Biochemist: The target is translation initiation factor IF-1: METENTNINNTNNSQSSNQQSSQKAIRTEGRVLEALPNAFFKVLLDDKREIMGFLSGKMRLNKITILPGDKVTIEMSPYDKDKGRIVYRLK

The starting antibody Fv, numbered sequentially along each chain, is: VH: QVQLVQSGAEVKKPGSSVKVSCKASGYTFTRYTINWVRQAPGQGLEYLGIIYPIVDVSNYNEKFKGRVTITADKSTSTAYMELSSLRSEDTAVYYCARRPALSTSKGKDEDVWGQGTMVTVSS VL: DVVMTQSPLSLPVTLGQPASISCRSSQSLLSFNGYTELYWFQQRPGQSPRRLIYQVSNRDSGVPDRFSGSGSGTDFTLKISRVEAEDVGVYYCMQHKKSLWTFGQGTKLEIK

A model of the two together, with the target as the first chain:
């Protein structure tokens, strides 16, 4: 299993995924379209945006498996339209 | 033994529609996407769009928005591409191609394309 | 949208000599997962396209090691160390960082 996060598009995101704007984070729902290398996921949100999802630290520690078709809860900064943190797997 | 087998060649008049089928076999249909690509005579490859059969979601190249519809029938493991309001410029070979929707190894799964379907649009 | 630009568009090569094809993208193809989503395809005369290289430099199964890919960010190269007769065809770069694919214009490789 490969899990790696390259921080090339955000100078304020030099650390792991949970350091940004979590106090202002918005929770939304979506469906997993693809599972990508390094435990990233292409997710179609209910508002029809396609974003890059990554597992929360808790889900990674618990070795939660996400598959195409799964419904997920995504935690997103209102200022970042391109990626979000998967915090729950539904159904 | 993985295959994508497309429907046969078609000759169409301008203003009509064409629907090309892509029958998948030898693998679990819902674990892969189906992508559609066309190639006009003597020209390069042009992408039309994708379907994710597991969730029945399609996405299209903006150039063809409003004219292309991509669907899938999971019970028959068959994807379809329908192009409406045909013009002579739509004369091309149309291909379907799969890609894994679940990757546990970088590019490990076999690259598979259909044989192509010639669509000729003429008066 | 991501624009893919290839050069040259026509590439006559003497048998046994090297060939090099350039591909440039209008934006970085590096994805958040650390992988660069640049792909190379070969289309022999009369055939469907065939993937040669995935994620910049990884050869597909059955692809001869005379084919190699390199590059990063927006600039990529496909090299054939010694061209053989069966290498005749058109070569395309393609991006898959966005959900919708974008192909380069194609480079026609011919034996002169």
């Amino acid at each position: 299993m490969e899990t790696e996060n390259t921080n090339i598009n955000n100078t304020n995101n030099s650390q792991s995924s949970n350091q940004q704007s979590s106090q202002k984070a918005i929770r939304t729902e979506g469906r997993v379209l693809e599972a990508l290398p390094n435990a990233f996921f292409k997710v179609l949100l209910d508002d029809k945006r396609e974003i890059m999802g990554f597992l929360s630290g808790k889900m990674r520690l618990n070795k939660i498996t996400i598959l195409p078709g799964d419904k997920v809860t995504i935690e997103m900064s209102p200022y970042d339209k391109d990626k979000g943190r998967i915090v729950y797997r539904l159904k | 033994q993985v295959q994508l087998v497309q429907s046969g060649a078609e000759v169409k008049k301008p203003g009509s529609s064409v629907k090309v089928s892509c029958k998948a076999s030898g693998y679990t249909f819902t674990r892969y996407t189906i992508n559609w690509v066309r190639q006009a005579p003597g020209q390069g490859l042009e992408y039309l769009g994708i379907i994710y059969p597991i969730v029945d979601v399609s996405n299209y190249n903006e150039k063809f928005k409003g004219r292309v519809t991509i669907t899938a029938d999971k019970s028959t493991s068959t994807a379809y591409m329908e192009l409406s309001s045909l013009r002579s410029e739509d004369t091309a070979v149309y291909y379907c191609a799969r890609r894994p929707a679940l990757s546990t190894s970088k590019g490990k799964d076999e690259d598979v394309w259909g044989q192509g379907t010639m669509v000729t649009v003429s008066s | 949208d991501v624009v893919m630009t290839q050069s040259p568009l026509s590439l006559p090569v003497t048998l046994g000599q090297p060939a090099s094809i350039s591909c440039r993208s209008s934006q970085s193809l590096l994805s958040f997962n650390g992988y660069t989503e640049l792909y190379w395809f070969q289309q022999r005369p009369g055939q469907s396209p065939r993937r040669l290289i995935y994620q910049v430099s990884n050869r597909d199964s059955g692809v001869p090691d005379r084919f190699s890919g390199s590059g990063s960010g927006t600039d990529f190269t496909l090299k054939i160390s010694r061209v053989e007769a069966e290498d005749v065809g058109v070569y395309y770069c393609m991006q898959h960082k966005k959900s919708l694919w974008t192909f380069g214009q194609g480079t026609k490789l011919e034996i002169k």

Structural biologist: All structures and binding changes here are computed predictions, not experimental observations.

Biochemist: What happens with H:R99L, H:S103L and L:F32L?

Structural biologist: The modelled interaction gets weaker. H:Arg99 loses its salt bridge to target Glu34, and the hydrogen bond from H:Tyr52 to that glutamate goes too, as do the backbone bonds from H:Ala101 and H:Ser103 to target Ala35. H:Leu103 now lies along target Ala35 to Pro37, and L:Leu32 reaches target Phe40, but this packing apparently cannot replace the polar network.

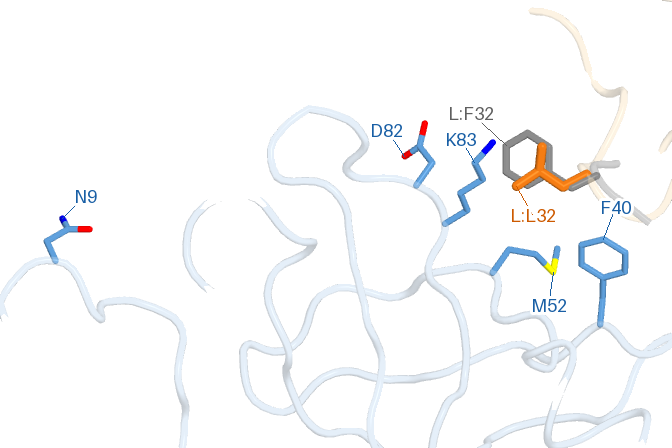
L:F32L near target Phe40, Met52 and Lys83, with the old side chain gray, the new one orange and target residues blue. Throughout, dashed lines are the polar contacts of just the one model drawn; some don't hold up in repeat predictions, and the text doesn't count them.

Biochemist: Back on the starting design, what about H:Y52I with L:L30Y?

Structural biologist: That is expected to be a much weaker binder, with no reliable placement on the target. H:Tyr52 normally rests against target Leu33 and Glu34 and hydrogen bonds to the latter, which an isoleucine side chain cannot do. L:Leu30 has no consistent contact, so I suspect the lost tyrosine.

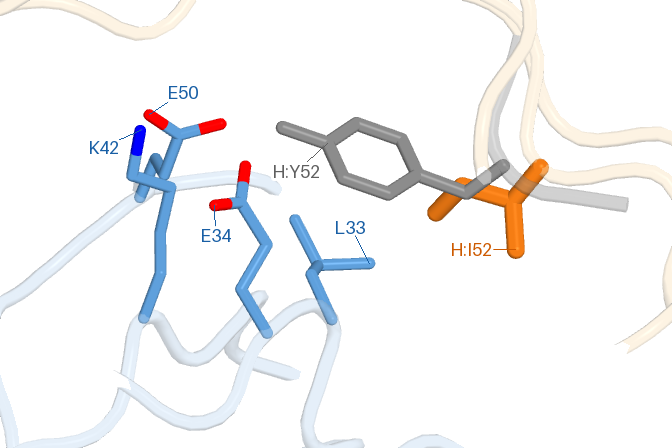
H:Y52I overlaid on the earlier pose, beside target Leu33 and Glu34.

Biochemist: And H:R99H with H:S103T?

Structural biologist: The pair is predicted to be deleterious. H:Thr103 keeps the backbone bond to target Ala35 and adds contact with Pro37. H:His99, shorter than arginine and mostly uncharged, forms no salt bridge to target Glu34, which is the likelier cause.

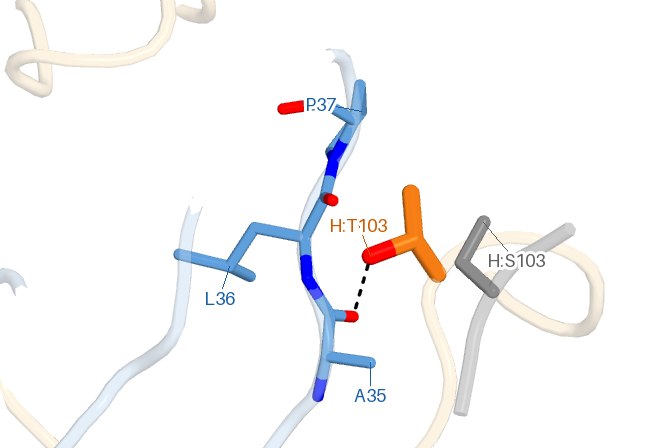
H:S103T beside target Ala35, Leu36 and Pro37.

Biochemist: How do H:Y52N, H:V57S and L:Y35F fare?

Structural biologist: They give a far poorer predicted binder, whose position is too uncertain to describe. In the baseline, H:Tyr52 meets target Leu33 and Glu34, H:Val57 meets target Leu44, and L:Tyr35 meets target Pro37 and Asn38. The small polar replacements plausibly strip hydrophobic surface from CDR-H2, though the edits cannot be separated.

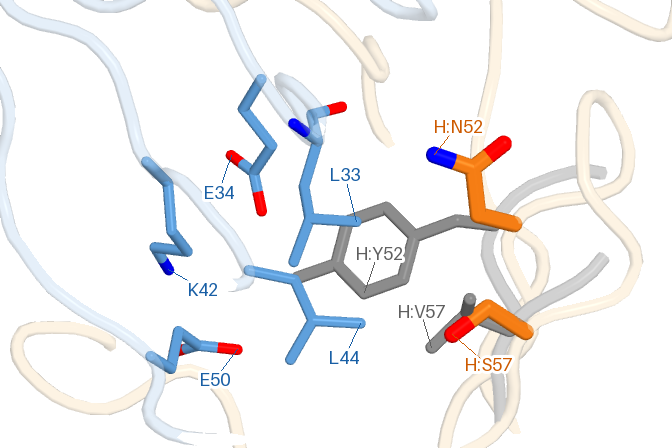
H:Y52N and H:V57S superimposed on the earlier pose, near target Leu33, Glu34 and Leu44.

Biochemist: What does H:P100D with L:F32L do?

Structural biologist: The modelled interaction gets stronger, and this mutant becomes the baseline. L:Leu32 keeps phenylalanine's contacts with target Met52 and Lys83 but trades Asp82 for Phe40, a more natural partner for a hydrocarbon. H:Pro100 only grazes target Glu34, and H:Asp100 makes no lasting contact. H:Ser103 gains another hydrogen bond to the target Ala35 backbone, so removing proline may let CDR-H3 settle. Either edit could be responsible.

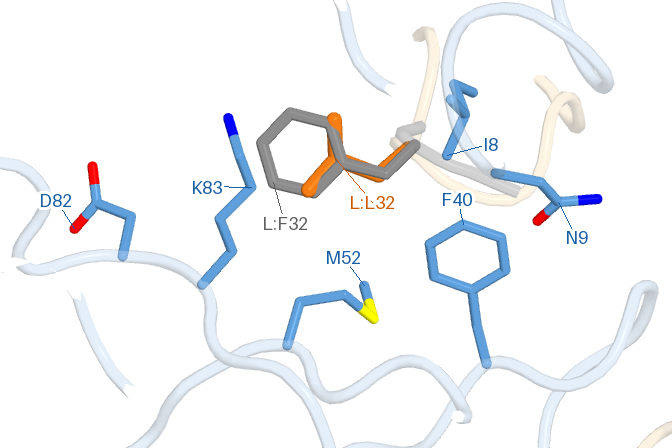
L:F32L among target Phe40, Met52, Asp82 and Lys83.

Biochemist: From there, what about H:I54T and L:S99Y?

Structural biologist: They are predicted to be strongly deleterious. H:Ile54 sits against target Pro68 and Gly69, which the smaller, polar threonine hardly reaches. L:Tyr99 leans on target Glu50 without serine's hydrogen bond, and the extra bond from H:Ser103 disappears. Both sites may contribute.

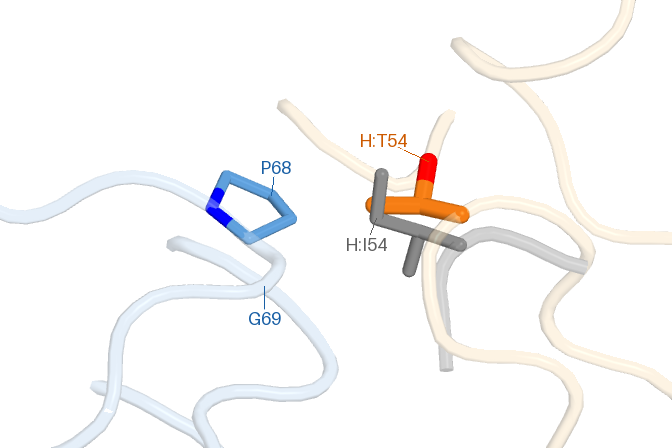
H:I54T next to target Pro68 and Gly69.

Biochemist: And H:R99S with L:S99E?

Structural biologist: This is expected to be a much weaker binder, and no dependable complex emerges. Serine cannot reproduce the salt bridge from H:Arg99 to target Glu34. In the baseline pose, L:Glu99 would also put a negative charge where serine hydrogen bonds to target Glu50, probably causing repulsion.

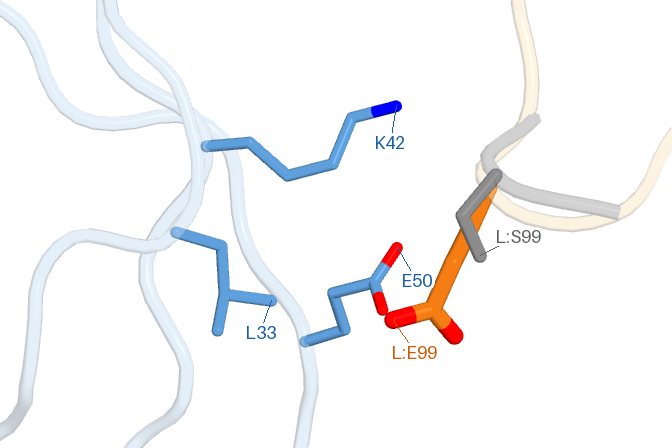
L:S99E placed on the earlier pose, with target Leu33, Lys42 and Glu50.

Biochemist: What comes of H:A101V and L:K97F?

Structural biologist: A better predicted binder, so both edits enter the baseline. Like alanine, H:Val101 touches target Glu34 and Pro68 and bonds to Ala35 through its backbone; its additional carbons may fill that space more snugly. L:Lys97 brushes target Lys42, whereas L:Phe97 has no stable contact, so relief of charge repulsion is another possibility. The gain comes despite losing the extra H:Ser103 bond.

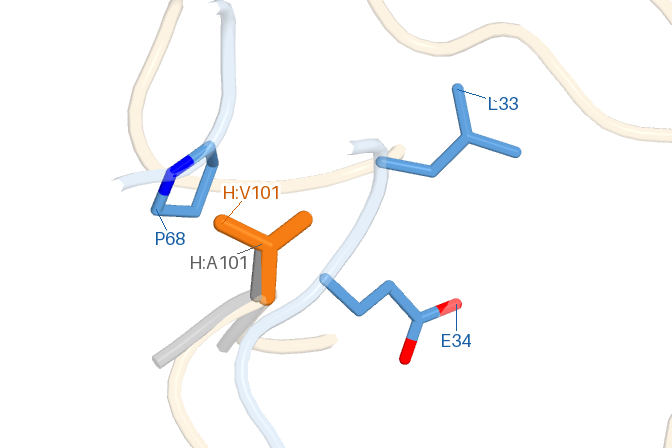
H:A101V beside target Leu33, Glu34 and Pro68.

Biochemist: How about H:Y52N, L:S31F and L:H96W?

Structural biologist: The modelled interaction gets much weaker. Both light-chain positions go from marginal contact to real packing, L:Phe31 against target Met52 and L:Trp96 against target Leu36 and Lys42. H:Asn52 hydrogen bonds to the target Leu33 backbone, but gives up tyrosine's packing and its bond to Glu34. That loss seems to outweigh the additions.

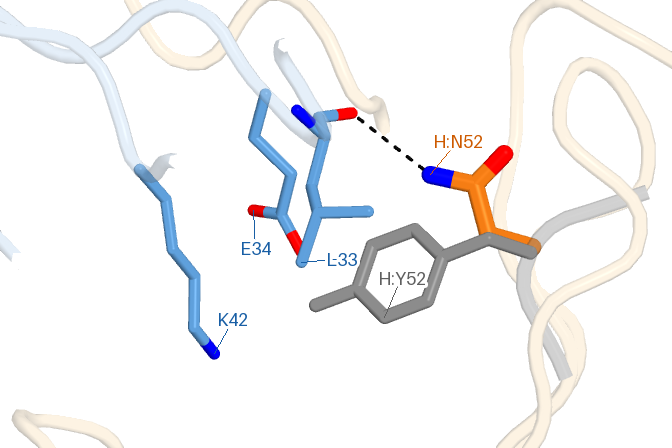
H:Y52N with target Leu33, Glu34 and Lys42.

Biochemist: What about H:I54E with H:V101Y?

Structural biologist: That mutant is a far poorer predicted binder. H:Tyr101 still touches target Glu34 but loses Pro68 and the backbone bond to Ala35, suggesting the ring is too large. H:Glu54 loses even isoleucine's faint contact with target Pro68 and Gly69, which offer no complementary charge.

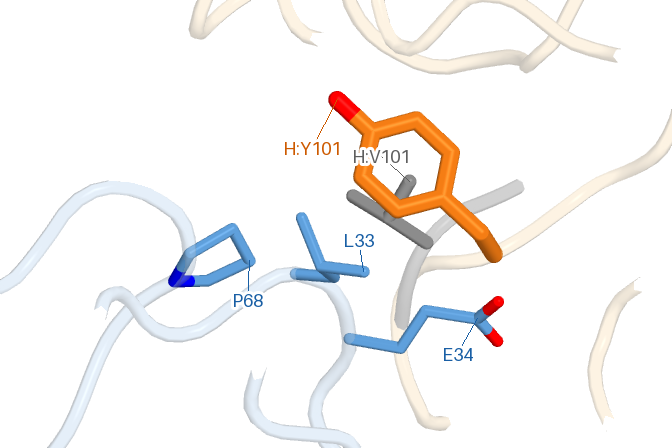
H:V101Y near target Leu33, Glu34 and Pro68.

Biochemist: And L:L32N together with L:S99R?

Structural biologist: The combination is predicted to be highly deleterious. L:Arg99 gains a salt bridge to target Glu50, which serine scarcely touches in this baseline. However, L:Asn32 keeps only target Lys83 and loses Met52. Giving up that hydrophobic contact may be costly, although the contacts hardly explain so large a drop.

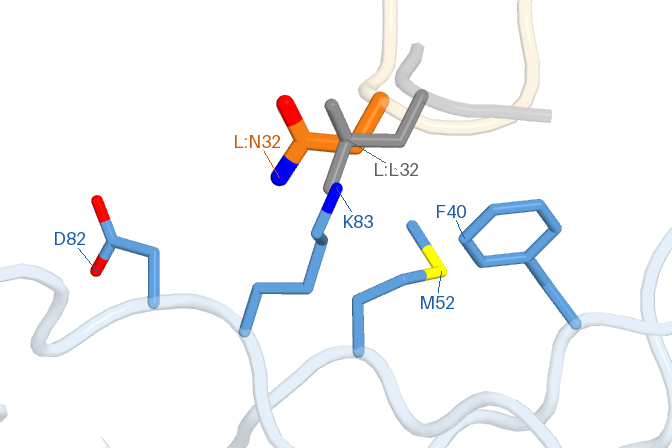
L:L32N beside target Phe40, Met52 and Lys83.

Biochemist: What happens with H:V55L, H:V101F and L:Y35T?

Structural biologist: It is expected to be a far weaker binder, without a trustworthy pose. The edits affect H:Val55 at target Arg31 and Gly69, H:Val101 at target Glu34, Ala35 and Pro68, and L:Tyr35 at target Pro37. Another ring replacing H:Val101 suggests crowding, but the other edits may share the blame.

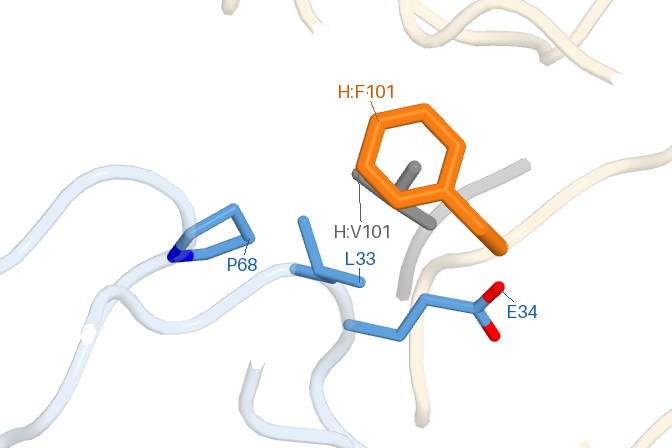
H:V101F overlaid on the earlier pose, near target Glu34 and Pro68.

Biochemist: What does H:V101A with H:D111E give?

Structural biologist: A poorer predicted binder. H:Ala101 keeps valine's partners, and neither H:Asp111 nor H:Glu111 consistently touches the target. H:Leu102 loses target Pro68, while H:Ile54 gains target Gly69 and H:Asn59 bonds to target Glu50. The outcome fits valine filling its space better, but an indirect effect of H:D111E remains possible.

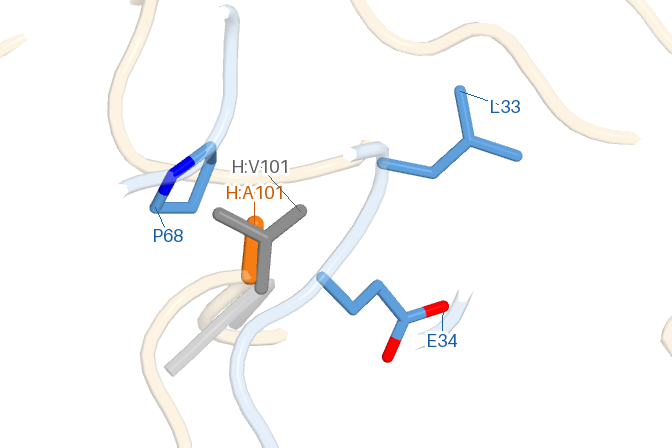
H:V101A with target Leu33, Glu34 and Pro68.

Biochemist: How do H:Y52F, H:V101W and H:S103P turn out?

Structural biologist: The modelled interaction becomes far weaker, and the antibody sits differently. All three positions leave their partners around target Glu34 and Ala35: H:Phe52 moves to target Leu36, Lys42 and Met52, H:Trp101 to target Ile51 and Met52, and H:Pro103 to target Glu50. Phenylalanine lacks the hydroxyl, tryptophan is bulky and proline has no backbone NH, so each could undermine the original arrangement.

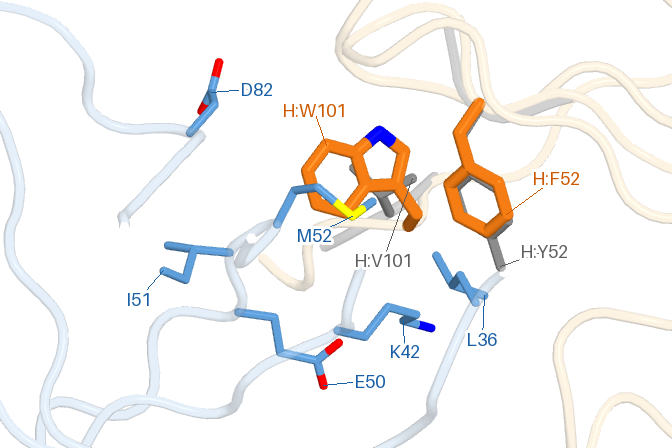
H:V101W and H:Y52F near target Leu36, Lys42, Ile51 and Met52, with the old binder superimposed on the new pose.

Biochemist: And H:V101I with L:L32F?

Structural biologist: Together they are predicted to be roughly neutral, so the baseline stays. H:Ile101 preserves valine's contacts, including the backbone bond. L:Phe32 retains target Met52 and Lys83 and adds Asp82. Both sites seem to tolerate these hydrophobic swaps, unless opposing effects cancel.

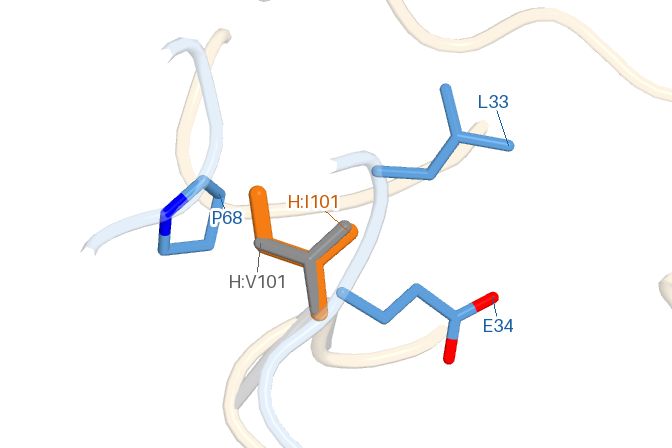
H:V101I alongside target Leu33, Glu34 and Pro68.

Biochemist: What about L:H96D and L:K98Q?

Structural biologist: This is expected to be a weaker binder. L:Lys98 has a salt bridge to target Asp82, which glutamine exchanges for a hydrogen bond to the target Glu50 backbone. L:Asp96 loses histidine's slight touch on target Lys42. The bridge from H:Arg99 to target Glu34 also breaks, so lost charge pairing is a plausible explanation.

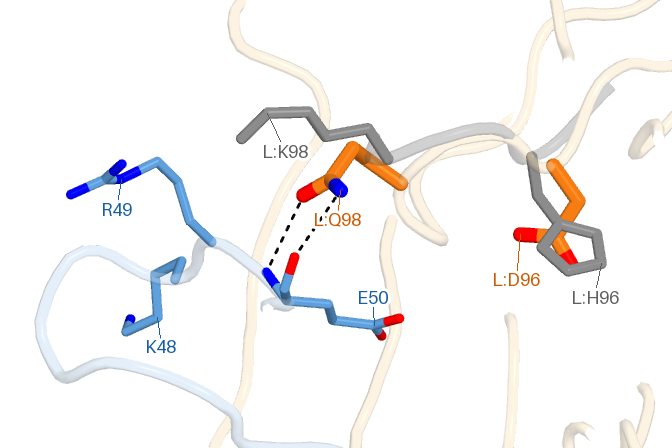
L:K98Q and L:H96D near target Lys48, Arg49 and Glu50, with the old binder overlaid on the new pose.

Biochemist: What comes of H:I54L, H:L102V and L:E37Y?

Structural biologist: The set is predicted to be beneficial and becomes the baseline. H:Leu54 rests on target Pro68, which isoleucine was only skimming. H:Val102 keeps leucine's contact with target Pro68 and adds Ala35. L:Tyr37 lightly brushes target Leu36 and Pro37, where glutamate had no regular contact. Closer nonpolar packing may explain the gain, though no single edit can be credited.

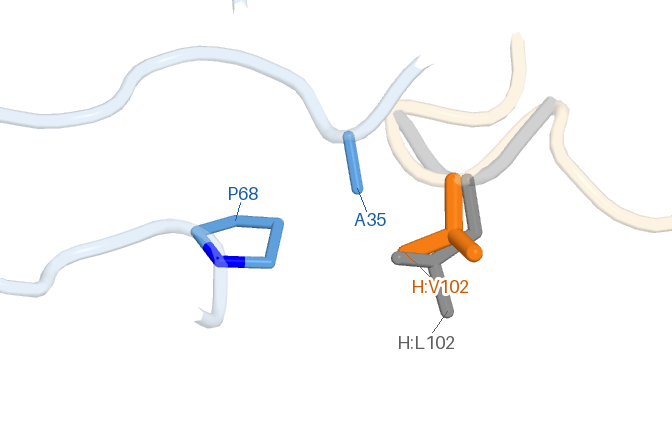
H:L102V beside target Ala35 and Pro68.

Biochemist: And H:L54Y, H:T104G and L:Y35N?

Structural biologist: The modelled interaction gets much weaker. H:Tyr54 keeps target Pro68, adds Gly69 and hydrogen bonds to the Leu33 backbone. But H:Gly104 loses threonine's packing against target Leu36, and L:Asn35 hardly reaches target Pro37, where tyrosine rested. Uncovering that hydrophobic pair probably costs more than the new contacts return.

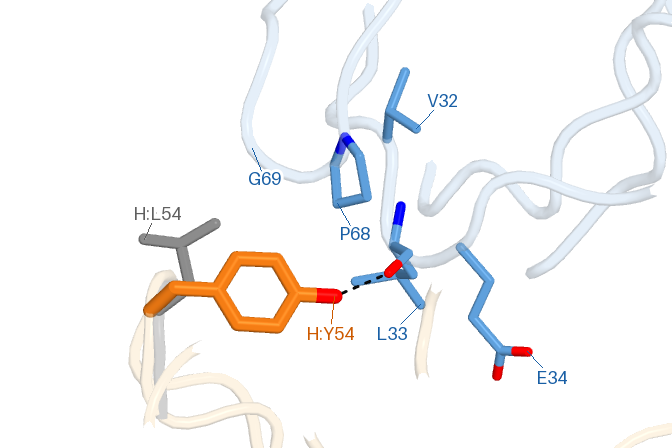
H:L54Y near target Leu33, Pro68 and Gly69.

Biochemist: Which design is best overall?

Structural biologist: The one carrying H:I54L, H:P100D, H:A101V, H:L102V, L:F32L, L:E37Y and L:K97F. It is a far better predicted binder than the start, with a confidently modelled interface.

Its sequence is: VH: QVQLVQSGAEVKKPGSSVKVSCKASGYTFTRYTINWVRQAPGQGLEYLGIIYPLVDVSNYNEKFKGRVTITADKSTSTAYMELSSLRSEDTAVYYCARRDVVSTSKGKDEDVWGQGTMVTVSS VL: DVVMTQSPLSLPVTLGQPASISCRSSQSLLSLNGYTYLYWFQQRPGQSPRRLIYQVSNRDSGVPDRFSGSGSGTDFTLKISRVEAEDVGVYYCMQHFKSLWTFGQGTKLEIK

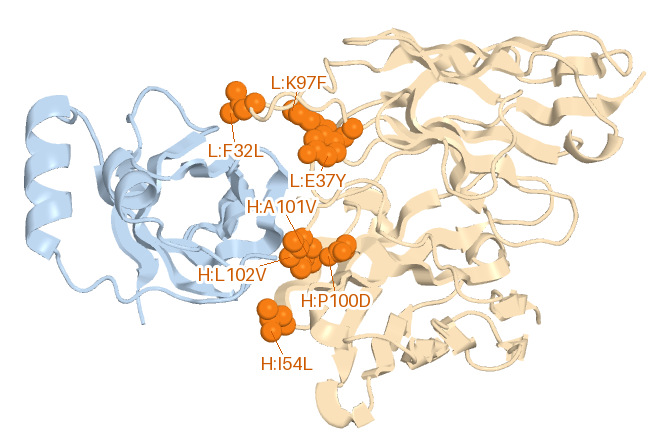
The whole final complex, with the target pale blue, the binder pale orange and side chains that differ from the start as orange spheres.

Biochemist: So what does this target want from a binder?

Structural biologist: The predictions favor a polar grip on the target strand around Glu34 and Ala35. H:Tyr52 and H:Arg99 hold the glutamate with a hydrogen bond and a salt bridge, while the backbones of H:Val101 and H:Ser103 pair with the alanine.

Around that grip, they favor modest aliphatic side chains: H:Leu54, H:Val102 and either H:Val101 or H:Ile101 against target Pro68, and H:Val57 against target Leu33 and Leu44. H:Thr104 and L:Tyr35 cover target Leu36 and Pro37, a hydrophobic residue such as L:Leu32 suits target Phe40 and Met52, and the small L:Ser99 hydrogen bonds to target Glu50.

Because the edits come in groups, each preference is an inference. Still, the predictions argue against replacing H:Tyr52 or H:Arg99, swapping H:Val101 for an aromatic, making L:Leu32 polar, shrinking L:Tyr35, or putting bulk or charge in place of L:Ser99, even when doing so adds new contacts.